# Tuning a minibinder against a MarR family regulator

The binder covers a patch of a bacterial MarR family transcriptional regulator where helices rich in arginine and lysine meet two strands and a loop bearing proline and valine. It is an 86-residue minibinder that makes contact mainly through helix 2, assisted by helix 3 and the loop between them.

Target sequence: MLELEPLCFSSECPSRALFDQIADKWSMMVLAVLDDGPQRFNAIRRRLQGVTQKALTQCLRRLERNGLVSREVISLSPVAVQYQITPLGRTLQEPLQELHKWTLVRLPEVRAARQTFDGTTKGMTTTDGLPLGSAA

Starting binder: MTLGEKLLEYASEQVDAFGDALEASGEDVDEDYVADMLDLIRTEILDSLAEEKGNDFEVDKLSAEDKKLVDEQLDLIEELHDKYIN

Predicted starting complex, target first:
């Protein structure tokens, strides 16, 4: 039975330490790319626009060390390597899908908030001429 | 030998050996093979650091000085690749 511990915000707490390792954009995107099946390094890189090879290697190594992806040498002559998501890594796909669903559902609200923020920092008023913050 | 000097020597040796193998092959070398080999070289550098820094090694957890040295070596591998392939 899973028992939830109290929230711990120290970087030394086990769940926080794991979260720090997987909560960057490249880690989550790599896991999403590997949902389609095993991929070679350059195939992953092509799908992650803007990732450097250095960043991708570090990300994949971190994911492998945490048991979320596996690395397999599929040929020695010439050398070919591929990565695939592990059964443990697949358990993260449901949380990632829920985050994606949240963005689809809430994007209009986030955009509206961003427009309000940008308008407030420029001193804009409401449509009836009152200072921002009077209409709710 | 400093950590930076050890990493530079290793990176240079691996890139030179990689370039020699490409020249000796005389065959078309695709981008997937090149990317796999460079990923392997970077991984070996990171593995060597983990042997020296401990099991929970992460580049982002290094001192600012060590992180800079490691980043420079990992970036140099890409630059040396362009020298031998292009």

All structures and binding effects here are computed, and none has been tested experimentally. Changes always refer to the binder, and each step starts from the best design so far.

## Step 1: L40E

L40, on helix 2, grazes target R71. The predicted outcome of L40E is a loss in target engagement. The glutamate forms a salt bridge with R71, but that may not repay the cost of stripping water from a charge. Leucine stays.

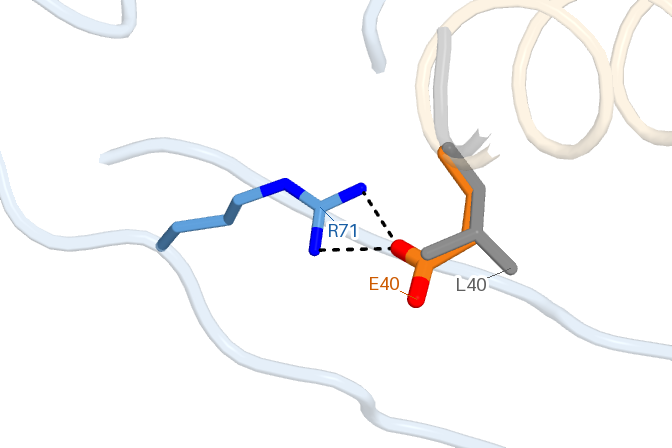
L40E beside target R71, with the old side chain gray, the new one orange and target residues blue. The close-ups each come from a single predicted structure, whose polar contacts are dashed; only those that persist from model to model count as bonds in the text.

## Step 2: A50L and D75T

A50 on helix 2 brushes target R61, and D75 on helix 3 pairs with target K54. This variant is expected to bind far less avidly than the best design so far. No reliable bound arrangement emerges, so crowding by leucine and loss of the salt bridge are only possible explanations. Both changes are dropped.

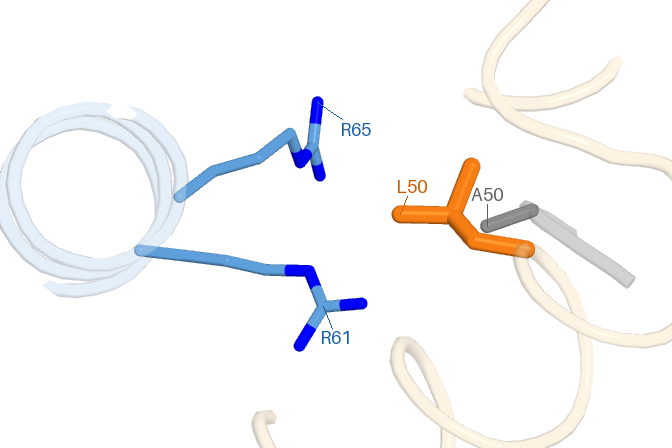
A50L near target R61 and R65.

## Step 3: A35H

A35, on helix 2, rests against target N42. In the model, A35H seems to strongly disfavor complex formation. The binder can no longer be placed with confidence, suggesting that this spot lacks room for a ring. Alanine stays.

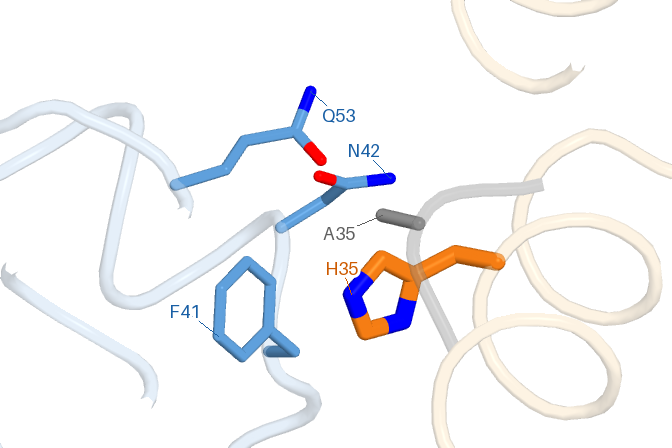
A35H with target F41, N42 and Q53.

## Step 4: E58Q and L74F

Loop residue E58 skims target Q21 and R62, while L74 on helix 3 lies against target K54. The thing to know about this pair is that it strengthens the predicted interaction. Binder Q58 hardly reaches Q21, F74 keeps the K54 contact, and binder N86 gains a backbone hydrogen bond to target R45. The ring may cover the lysine's hydrocarbon stem better, though neither change is tested alone. Both carry forward.

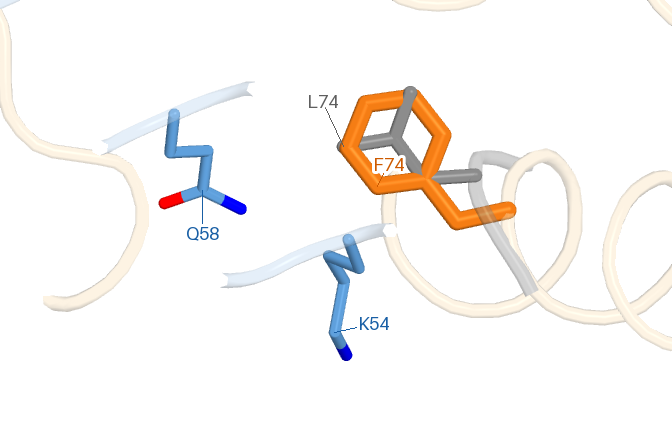
L74F with target K54 and Q58.

## Step 5: R42S and L46E

On helix 2, R42 hydrogen-bonds to target Q53 and leans on Q53 and T57; L46 sits against target Q58 and R61. The computed outcome is essentially no change in engagement. S42 keeps only T57, while E46 keeps both neighbors and hydrogen-bonds to target Q58. Gains elsewhere, including a salt bridge from binder D56 to target R65, may offset the losses. Neither change is kept.

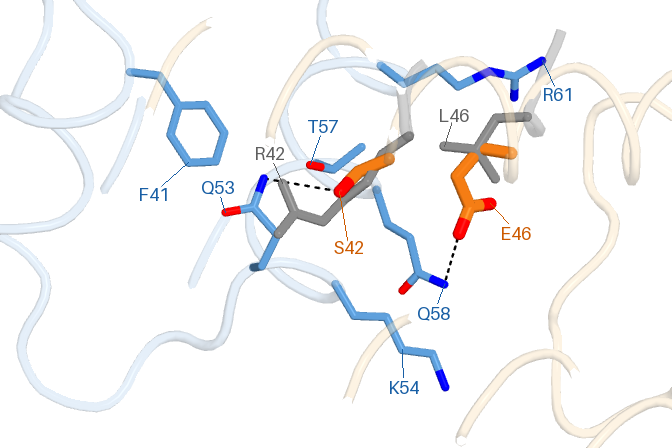
R42S and L46E facing target Q53, T57, Q58 and R61.

## Step 6: D56N and N86L

Loop residue D56 just reaches target R65, and the backbone of terminal N86 hydrogen-bonds to target R45. This variant is predicted to bind less avidly than the best design so far. N56 remains marginal and L86 has no lasting contact. The lost bond or the reduced negative charge could be responsible, and both changes are discarded.

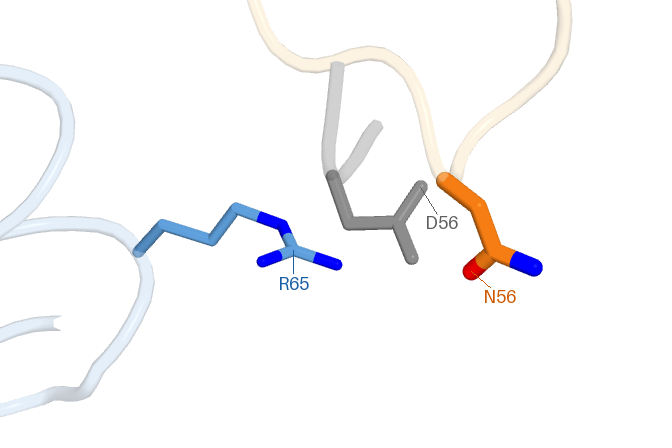
D56N beside target R65.

## Step 7: Y33L and D36S

On helix 2, Y33 covers target P78 and V79. D36 salt-bridges target R40 and nestles against target V81, hydrogen-bonding to its backbone. The pair seems to sharply disfavor the modeled complex, and no trustworthy placement results. Shortening both side chains plausibly undoes the hold on this loop and strand. Both originals stay.

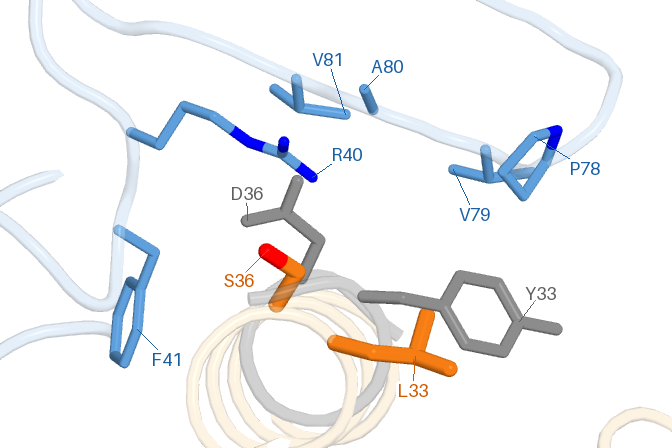
Y33L and D36S laid onto the earlier design's pose, near target R40, P78, V79 and V81.

## Step 8: R42W and D56Q

Binder R42 engages target Q53 and T57, and D56 lightly touches target R65. The main point is that these changes greatly weaken the predicted interaction. W42 retains only T57, Q56 stays peripheral, and binder H81 shifts from target Q53 to R45. Serine also gave up Q53 with no net penalty, so tryptophan's bulk is a likelier cause, although D56Q may contribute. Neither is retained.

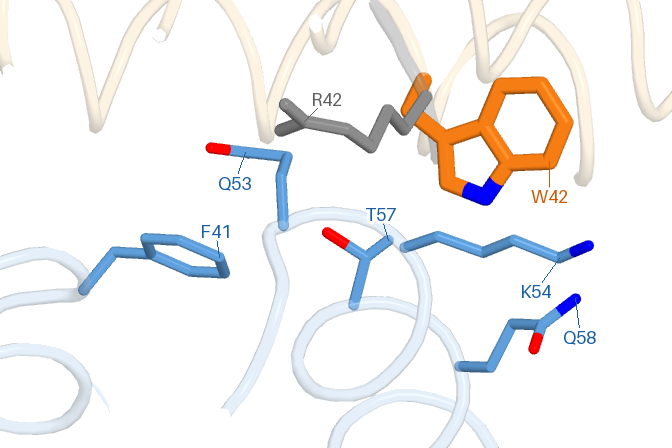
R42W among target Q53, K54 and T57.

## Step 9: D36E and D71E

D36 links target R40 and V81, while D71 on helix 3 salt-bridges target K54. The modeled result is a large loss of engagement. E36 still pairs with R40 but loses V81, including the backbone bond, and E71 scarcely meets K54. Charge is unchanged, so length apparently matters at one or both sites. The aspartates stay.

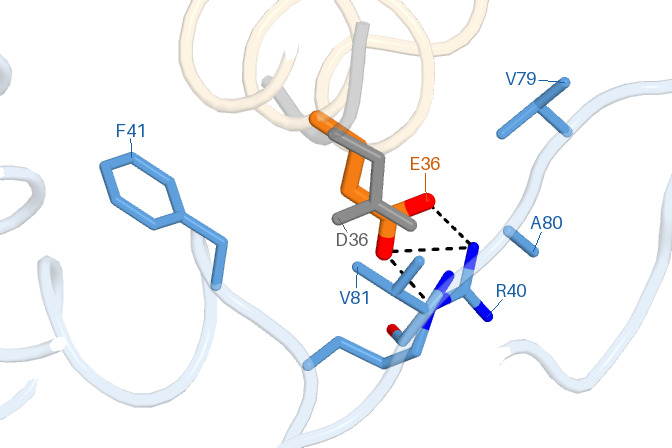
D36E with target R40, V79 and V81.

## Step 10: T43I and L46I

On helix 2, T43 grazes target T57, and L46 contacts target Q58 and R61. Binding is expected to be less avid than for the best design so far. I43 reaches target R71, I46 keeps leucine's partners, and binder D56 pairs with target R65, so the contacts don't explain the decline. Both changes are dropped.

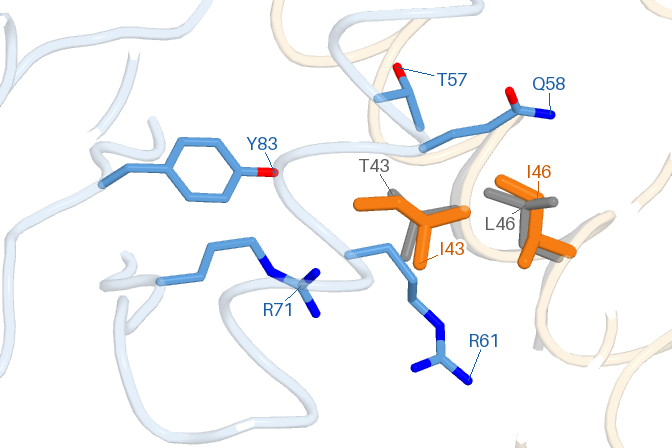
T43I and L46I near target T57, Q58, R61 and R71.

## Step 11: D39N

D39, on helix 2, lies against target F41 and hydrogen-bonds to target T57 and Y83. Relative to the best design so far, D39N is predicted to favor complex formation. Asparagine keeps all three partners; elsewhere, binder D56 gains a salt bridge to target R65 and N86 loses its bond to target R45. A neutral amide is probably easier than a carboxylate to bury beside a phenyl ring. D39N carries forward.

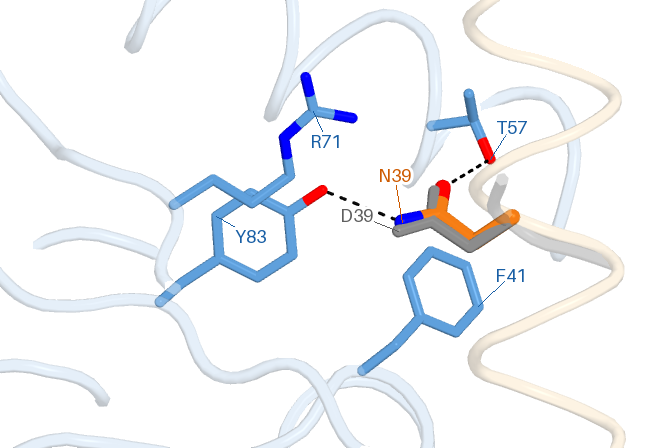
D39N among target F41, T57, R71 and Y83.

## Step 12: M37F and T43Q

On helix 2, M37 rests on target V79, and T43 sits loosely near target T57, R61 and R71. The upshot is a weaker computed interaction. Q43 adds hydrogen bonds to T57 and R61, but F37 largely loses V79, and binder R42, L46 and D56 each give up a contact. The new bonds may not compensate for the disturbed fit. Neither change is kept.

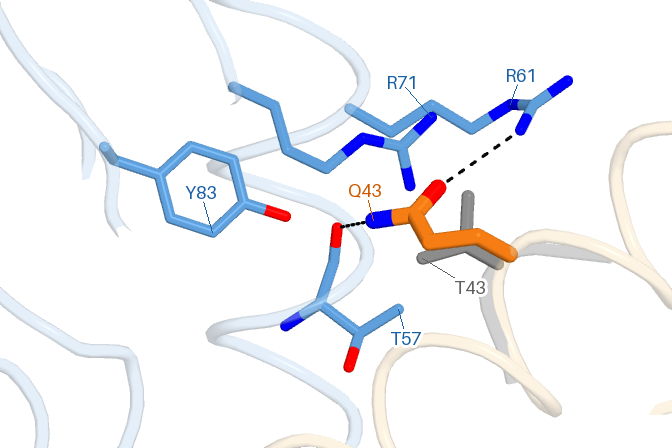
T43Q with target T57, R61, R71 and Y83.

## Step 13: Q58E and Q73A

Neither binder Q58 in the loop nor Q73 on helix 3 touches the target consistently. The predicted outcome for engagement is an improvement. The new residues make no stable contact either, while L46 gains target T57 and R42 loses its hydrogen bond to target Q53. The benefit may be indirect, from restored negative charge near a basic target or from alanine's preference for helices. Both carry forward.

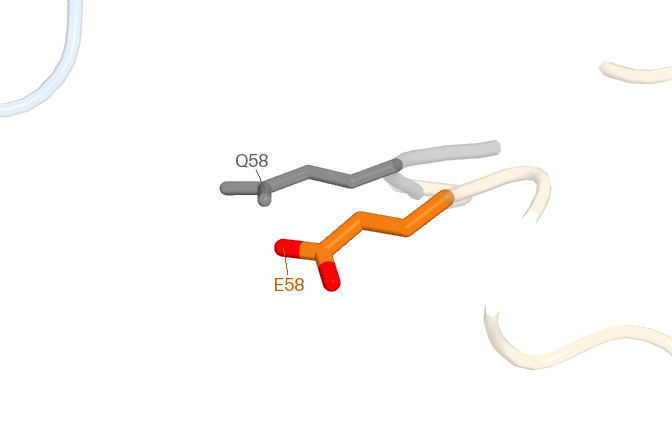
Q58E, with no target residue close enough to draw.

## Step 14: R42M and D56G

R42 now lies against target Q53 and T57, hydrogen-bonding to the latter, and D56 pairs with target R65. By prediction, this variant should bind about as avidly as the best design so far. M42 spans target Q53, K54 and T57, possibly offsetting the salt bridge that glycine cannot make. Neither change is adopted.

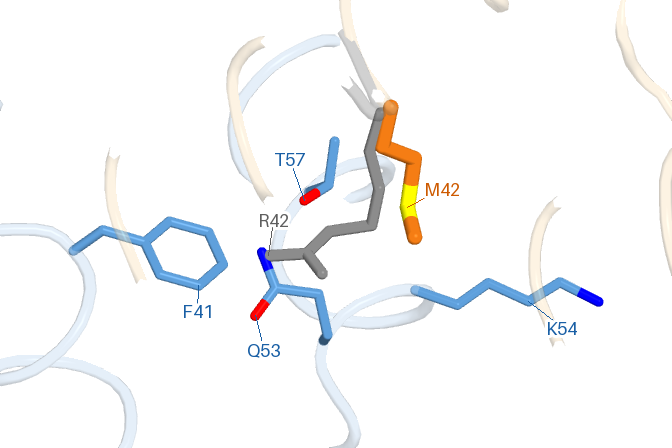
R42M with target F41, Q53, K54 and T57.

## Step 15: D32F and D56S

D32 on helix 2 leans on target R40, and D56 salt-bridges target R65. The modeling suggests that this pair heavily disfavors complex formation, and it yields no dependable pose. Losing D56 was tolerated in step 14, so suspicion falls on replacing a small acid with a bulky ring near the target's arginines. Both aspartates stay.

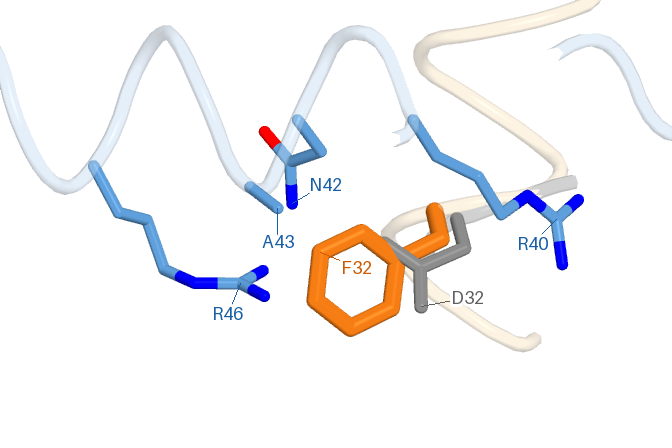
D32F laid onto the earlier design's pose, near target R40, N42, A43 and R46.

## Step 16: E31K and F74Y

E31 on helix 2 brushes target N42, and F74 covers target K54. The thing to know here is that the predicted interaction is left about the same. Both replacements keep those contacts, suggesting that position 31 is peripheral and that 74 has room for a hydroxyl. Neither carries forward.

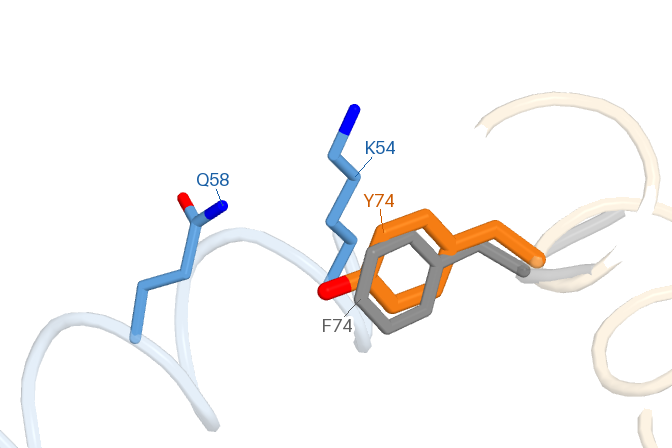
F74Y beside target K54 and Q58.

## Step 17: Y33W and H81E

Y33 covers target P78 and V79, while H81 on helix 3 rests against target R45 and Q53. The computed outcome is no appreciable change in engagement. W33 keeps only P78, and E81 leaves R45 but hydrogen-bonds to Q53. These trades may roughly cancel, and neither change is kept.

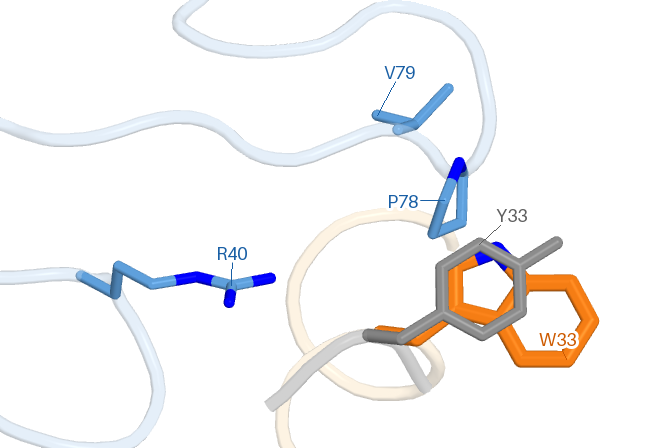
Y33W with target R40, P78 and V79.

## The resulting design

The overall best is the step 13 design, predicted to bind far better than the start. It carries D39N, Q73A and L74F, with position 58 back at glutamate.

Final binder: MTLGEKLLEYASEQVDAFGDALEASGEDVDEDYVADMLNLIRTEILDSLAEEKGNDFEVDKLSAEDKKLVDEAFDLIEELHDKYIN

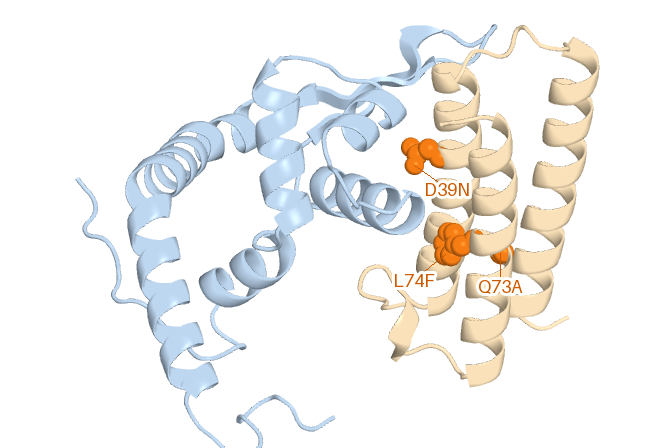
The final complex, with the target pale blue, the binder pale orange and side chains that differ from the start as orange spheres.

## What this target wants

The predictions favor a closely fitted helix 2: an aromatic at 33 and methionine at 37 against the target loop, small alanine at 35, aspartate at 36 for target R40 and V81, neutral asparagine at 39, and leucine at 40. Binder acids at 47, 56 and 71 meet target R61, R65 and K54, respectively, and phenylalanine or tyrosine at 74 suits K54. Position 42 appears to accept arginine, methionine or serine.

They disfavor histidine at 35 and glutamate at 40, despite the latter's salt bridge. Less certainly, because the changes came in pairs, they argue against large rings at 32 and 42 and against lengthening or shortening D36.